Target, a RelE/ParE family toxin of a type II toxin-antitoxin system from Microbacteriaceae (possibly a single domain): MKLDALKPGFGDDLDDLIAREGGGAASPHPLAVRVIGLLALVASGDLAGLPLEGRKSTADLSDCRKIYFDLDPRELRPRFRLVYRLLPNEDRATRVQAVAVGRRADLDAYARAARNLGRP

Starting minibinder: GYFERYADRLMELASDPALIRRFKAIARSKDFEELARRFKAENRDDPDLLRFFDVTVELRRAR

Here is the predicted structure of the unmutated complex.
Amino acid sequence: MKLDALKPGFGDDLDDLIAREGGGAASPHPLAVRVIGLLALVASGDLAGLPLEGRKSTADLSDCRKIYFDLDPRELRPRFRLVYRLLPNEDRATRVQAVAVGRRADLDAYARAARNLGRP
Amino acid sequence: GYFERYADRLMELASDPALIRRFKAIARSKDFEELARRFKAENRDDPDLLRFFDVTVELRRAR
Repeated sequence: MKLDALKPGFGDDLDDLIAREGGGAASPHPLAVRVIGLLALVASGDLAGLPLEGRKSTADLSDCRKIYFDLDPRELRPRFRLVYRLLPNEDRATRVQAVAVGRRADLDAYARAARNLGRP
Repeated sequence: GYFERYADRLMELASDPALIRRFKAIARSKDFEELARRFKAENRDDPDLLRFFDVTVELRRAR
């Protein structure tokens, strides 16, 4: 599958995350490289995220999946969450689209994903 | 942002099936350290590829 990033919003989410986390002058930033590596694993069929389920949510994100991650892939309590979806749908997927990224605390990933997708 | 600055190159690399097959083969090999050294030597002039290799192979070996 090919990789894609939802515009607008995903790039801003990643920039916000990098600014909050710091991590020096490395270019590209390790968090950005990690995100693309995770999307590549999804695109090759070697990783599948967990569904964002919510039967009574005001934003319908049932077409999205999440991956918890950190810079150390063996981390037991990862700090970050990546939200993606398969386009045009999971049955006929030709693209993996990055939707949102942020810290896993609270509902941040849901709020970012809903906003980026333009869903109430 | 960081994603936009290098995304085209890294997305192209991530979409190359031959490259991904090489990464899988290296990650699963009992000769991982030697094959990884050889891959990095062959591609020493492409730092984006080397960083993508390191992160992606690390992720594959953690599974």

The site on the target takes in helical residues from F10 to I18 and from A32 to S44, a strand from K2 to A5, and loop residues including S27, P28, H29, D46, P73 and R74. All structures and binding effects here come from computation, not experiment. Every swap is made in the binder, and each mutant is compared with the parent sequence, the best design up to that point. The starting binder cannot be placed on the target with any certainty.

Y6L is predicted to leave the stability of the complex essentially unchanged. It trades an aromatic ring in the binder's first helix for a branched aliphatic group, and the binder's position stays uncertain.

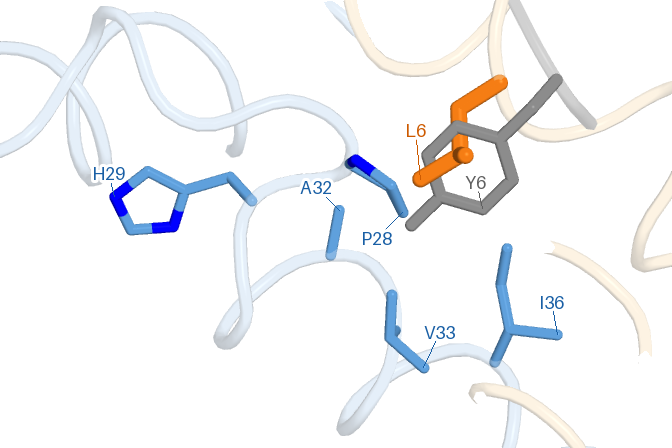
Y6L near target P28, A32 and I36, with the old side chain gray, the new one orange and target residues blue. In every panel, a dashed line is a polar contact in that particular model; the text goes by what most predictions agree on, which may be fewer bonds.

L10I also has no clear predicted effect. This first-helix swap keeps the side chain's size while moving its branch toward the backbone, and no dependable binding mode emerges.

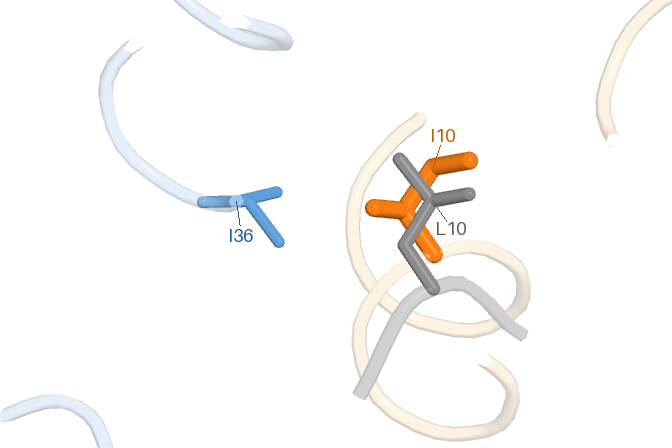
L10I beside target I36.

With E4D, predicted stability again stays level. The first-helix acid becomes shorter but keeps its charge, and there is still no reliable interface to interpret.

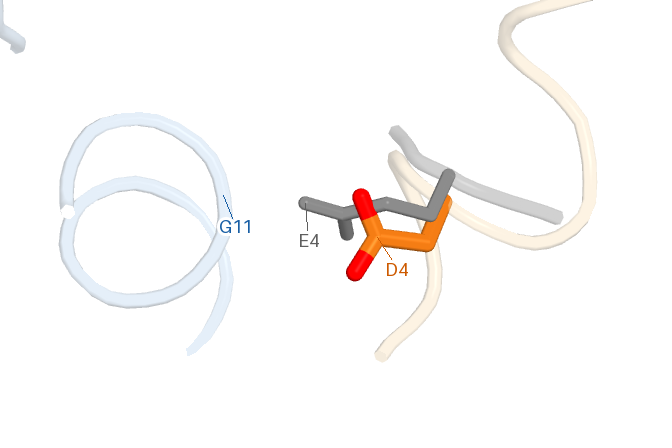
E4D beside target G11.

L10T is predicted to be about neutral. The smaller, more polar threonine is modelled against target I36, but this brings no overall advantage, so the starting sequence remains the parent.

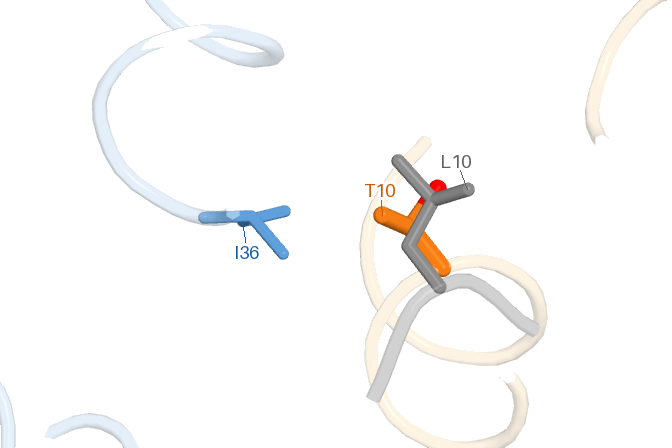
L10T with target I36.

Y6F/S15Q/V55N/L59G is predicted to destabilize the complex. Neither parent nor mutant is placed reliably, so contacts cannot explain the loss. Glycine tends to weaken helices, which may matter at position 59 in the fourth helix, but no swap can be singled out.

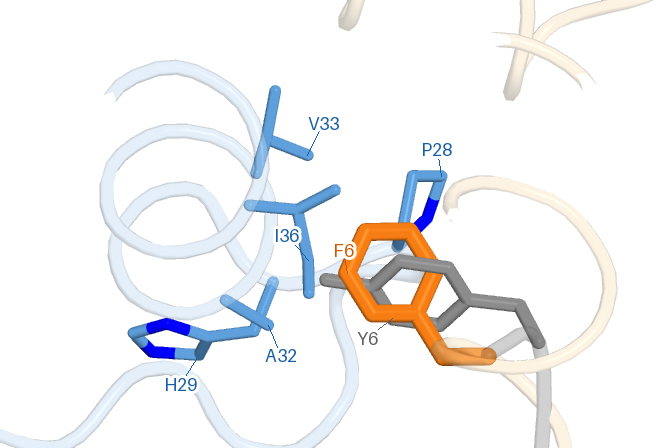
Y6F near target P28, H29, A32, V33 and I36.

V55T is predicted to stabilize the complex and becomes the parent sequence. The binder now has a defined position, with T55 in its fourth helix resting against target V33 and hydrogen bonding to target R34. Threonine has nearly the shape of valine, with a hydroxyl replacing a methyl. It plausibly suits a spot where a nonpolar residue adjoins a charged one.

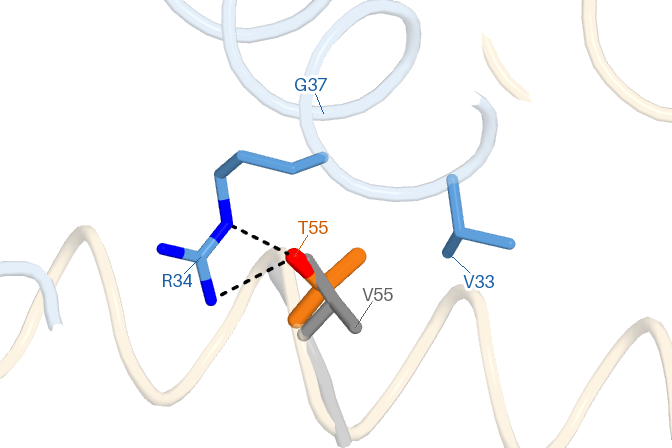
V55T with target V33, R34 and G37.

For R51N, the prediction is a less stable complex. Both side chains, in the fourth helix, lie against target P28 and V33, and binder T55 even gains contact with target R34. Arginine's longer chain may cover this patch better, though the contacts do not settle the question.

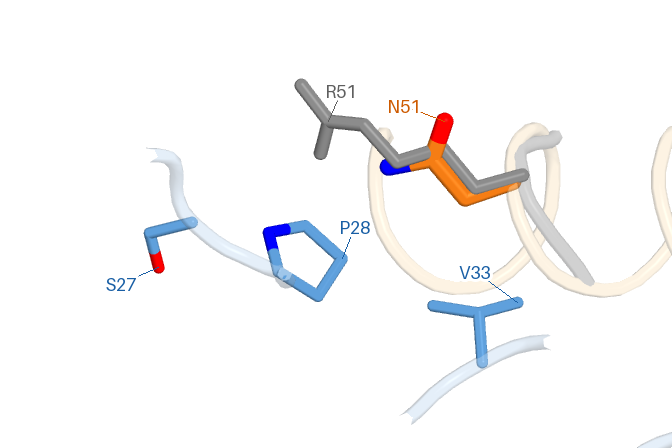
R51N with target S27, P28 and V33.

Y2M/E4K/Y6H/A14L is predicted to destabilize the complex severely. In the parent, binder Y2 lies among target I18, P28, H29 and A32, hydrogen bonding to the backbone of P28 and H29 and, through its own backbone, to D15. Binder Y6 touches target P28 and bonds to S27, while binder A14 meets target L3. The mutant has no reliable placement, even though E4K removes a negative charge close to target D15. Losing the tyrosines or crowding position 14 could be responsible, but these first-helix swaps cannot be separated.

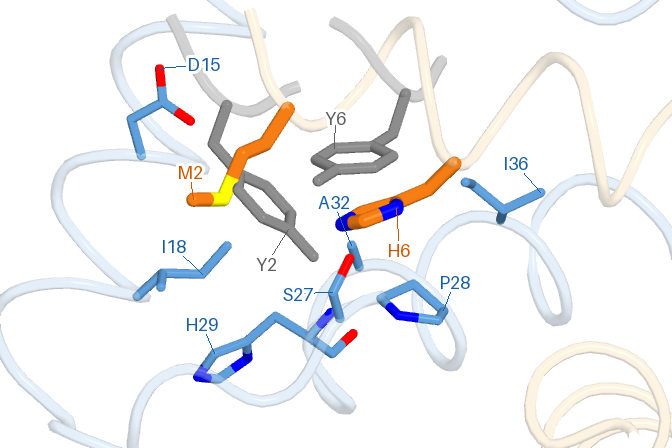
Y2M and Y6H among target D15, I18, S27, P28, H29 and A32.

A large destabilization is predicted for E58R. The parent's E58, in the fourth helix, forms a salt bridge with target R34 and leans on target P73. After the swap, the binder's position becomes uncertain. The likely reason is that reversing the charge turns attraction to R34 into repulsion.

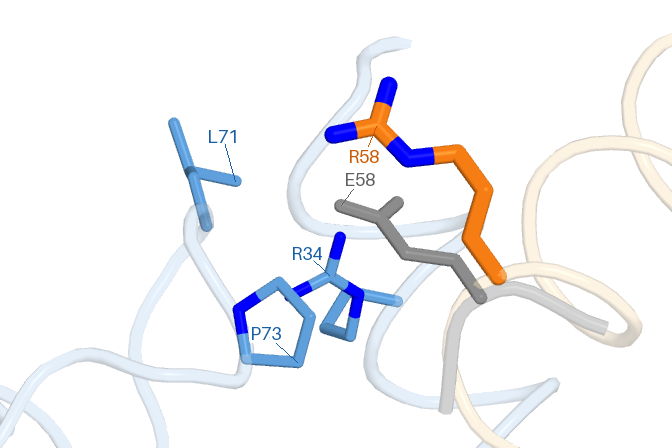
E58R with target R34, L71 and P73.

R60F is predicted to stabilize the complex greatly, and it is carried forward. Near the end of the fourth helix, arginine lies against target L41 and D46, with a hydrogen bond to S44 and a salt bridge to D46. Phenylalanine gives up both polar links but still touches L41 and D46. Binder I20 now reaches target A40, and T55 adds contact with target R34, while Y2 and F52 lose some contacts. A ring probably covers the leucine better, and an exposed salt bridge may be worth little when water competes for both charges.

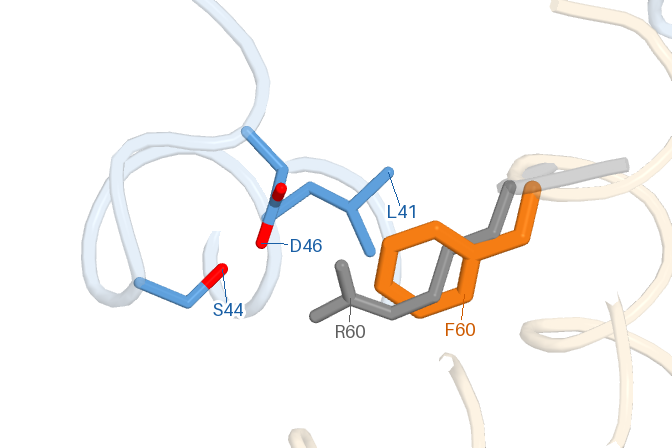
R60F with target L41, S44 and D46.

Y6S makes little difference to predicted stability, and the parent sequence stays. The tyrosine's contact with target P28 gives way to a hydrogen bond from serine to target S27, perhaps an even exchange.

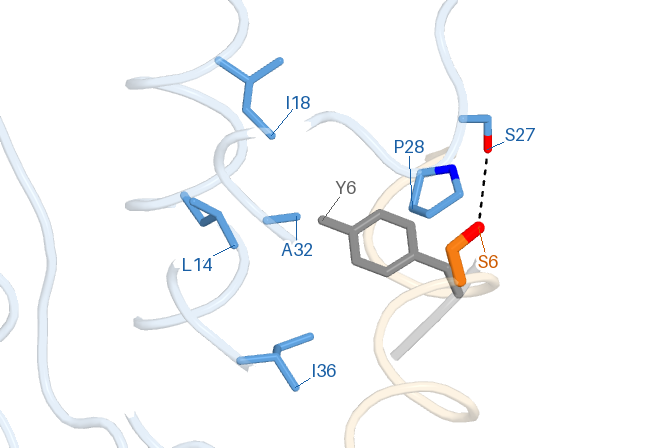
Y6S with target S27, P28, A32 and I36.

M11F is predicted neither to stabilize nor to destabilize the complex appreciably, and it is not kept. Methionine in the first helix touches target L3, D4 and I36, and phenylalanine extends this to A5. Either hydrophobic side chain appears to fit between the target's strand and helix.

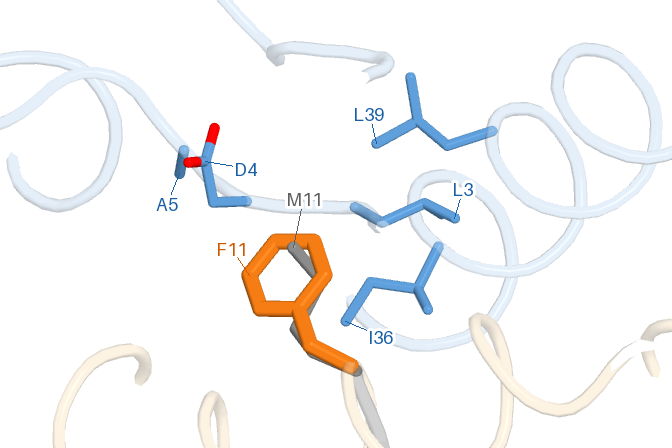
M11F with target L3, D4, A5 and I36.

G1P/E4D/M11F/R63Q is predicted to stabilize the complex, making it the new parent sequence. At the binder's N-terminus, glycine only grazes target D15, whereas proline sits against target G11 and D12. Binder D4 no longer lies close to the like charge of target D15, and brushes target K7. Binder F11 again reaches target A5, and the C-terminal Q63 keeps arginine's hydrogen bond to the backbone of target D46. Binder F3 gains target A32, while Y2 loses I18, P28 and its bond to H29.

M11F alone is neutral in the same parent, so the gain presumably needs at least one of the other swaps. A stiffer N-terminus and reduced repulsion are both candidates.

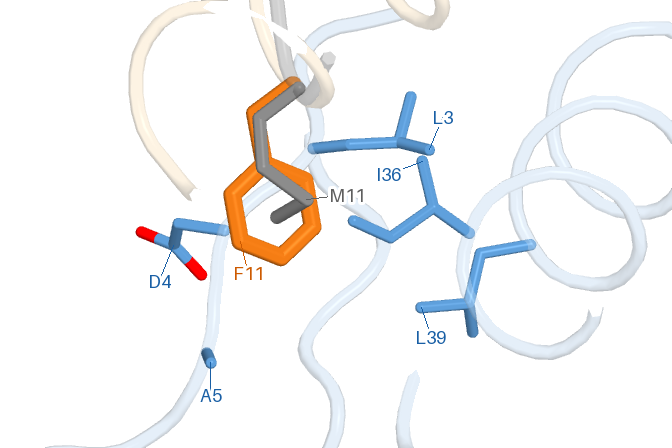
M11F, one swap of this mutant, with target L3, D4, A5 and I36.

Y6W/F52H/R61A/A62G is predicted to destabilize the complex sharply. Tryptophan retains the contacts with target P28 and A32 and adds I36. In the fourth helix, however, F52 lies against target V33 and I36, while histidine merely skims A40. Glycine at 62 nearly loses alanine's hold on target P73 and R74, although A61 preserves the backbone hydrogen bond to R74. Binder P1 also leaves target G11 and D12, and F3 loses A32. Poorer nonpolar coverage is a reasonable explanation, though no single swap can be blamed.

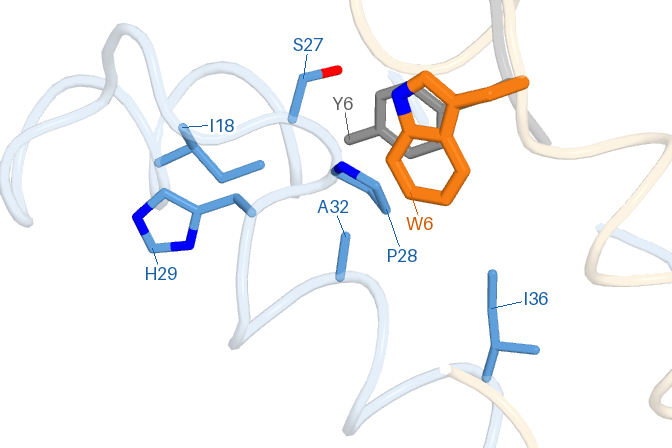
Y6W with target P28, H29, A32 and I36.

Y6S, made in this parent, is predicted to destabilize the complex. Tyrosine now touches both target P28 and A32, while serine keeps only P28 and makes no bond to S27. Binder P1 again loses target G11 and D12, and F3 loses A32. The same swap is neutral in the earlier parent, which suggests that the ring's value depends on how the first helix sits.

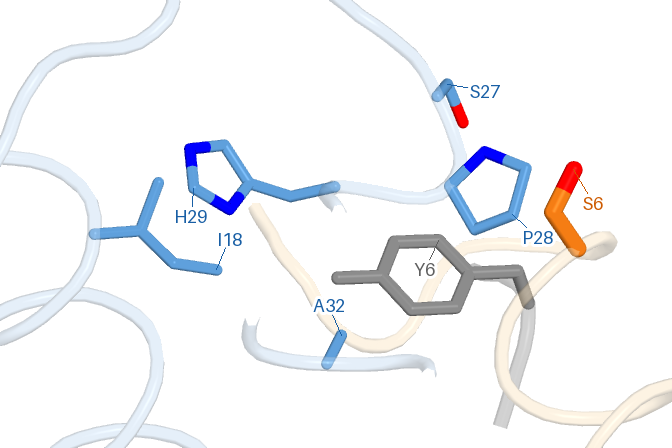
Y6S with target S27, P28, H29 and A32.

S15V likewise lowers the predicted stability. Serine in the first helix hydrogen bonds to the backbone of target L3, while valine can only rest against that residue. Binder P1 and F3 lose the same contacts as before, although Y2 regains some. An exposed stretch of strand backbone seems to prefer a polar partner.

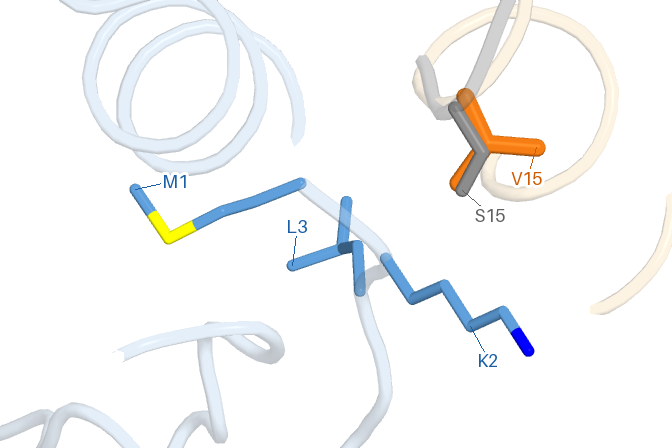
S15V with target M1, K2 and L3.

Predicted stability hardly moves with R28K. This second-helix swap conserves the charge, and neither side chain maintains contact with the target.

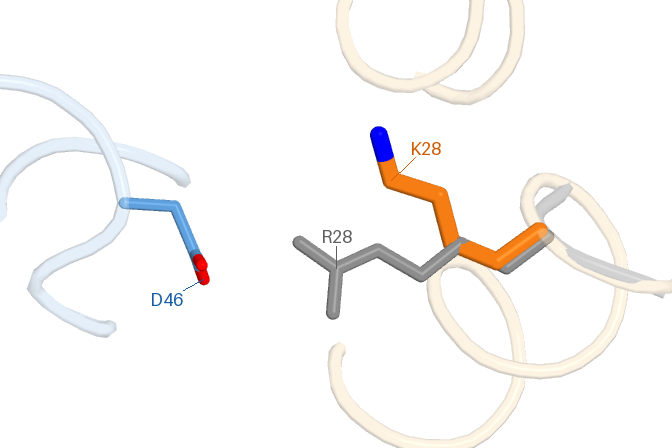
R28K with target D46.

T56V is predicted to be roughly neutral. In the fourth helix, threonine only brushes target R34, G37 and L41, and valine brushes G37 and L41. Contacts elsewhere shift without net benefit. Unlike its neighbor at 55, this position shows no preference for the hydroxyl.

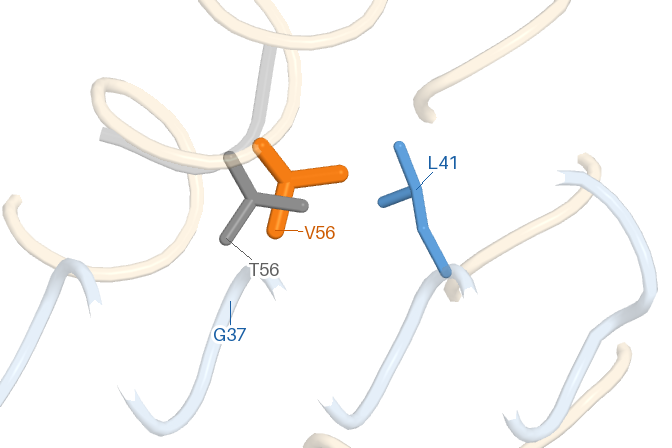
T56V with target G37 and L41.

E33R leaves the predicted stability about where it is. Neither side chain in this third-helix position engages the target, which probably explains why a charge reversal is tolerated here and costly at 58.

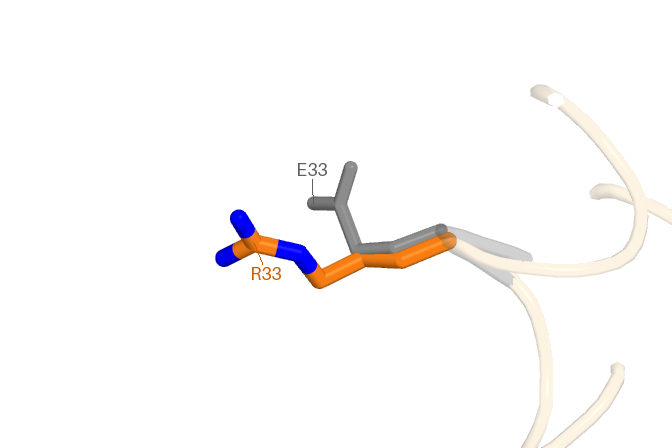
Close-up of E33R, with no target residue near enough to be drawn.

The best design carries G1P/E4D/M11F/V55T/R60F/R63Q. Its modelled interface is well defined, and its complex is predicted to be much more stable than the starting one.

Final sequence: PYFDRYADRLFELASDPALIRRFKAIARSKDFEELARRFKAENRDDPDLLRFFDTTVELFRAQ

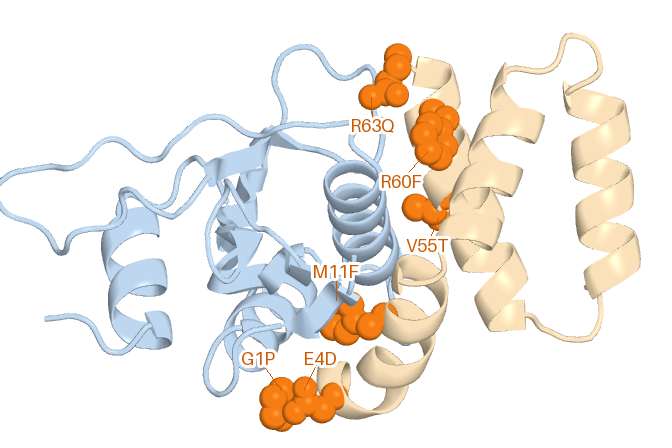
The final complex, with the target pale blue, the binder pale orange and side chains that differ from the start as orange spheres.

The predictions favor a binder that grips this target with its first and fourth helices. Single swaps give the clearest guidance: threonine at 55 beside target V33 and R34, an acid at 58 facing R34, and phenylalanine at 60 over L41. They also favor arginine over asparagine at 51, serine at 15 for the backbone of target L3 and, in the final setting, tyrosine at 6 against P28 and A32.

Around these positions, the modelled interface is largely nonpolar. Binder F3, L10, F11 and F52 surround target I36, L59 lies along G37, L38 and L41, and A62 meets P73 and R74. Binder K24 adds a salt bridge to target D46. These contacts are not shown individually to be essential, and P1, D4 and Q63 are supported only as part of a group.

The predictions argue against a positive charge at 58 and a nonpolar replacement for the hydroxyl at 15. They also disfavor combined swaps that remove the tyrosines at 2 and 6, or that strip nonpolar side chains from the fourth helix. Positions 28, 33 and 56 tolerate the swaps tried, with no predicted gain.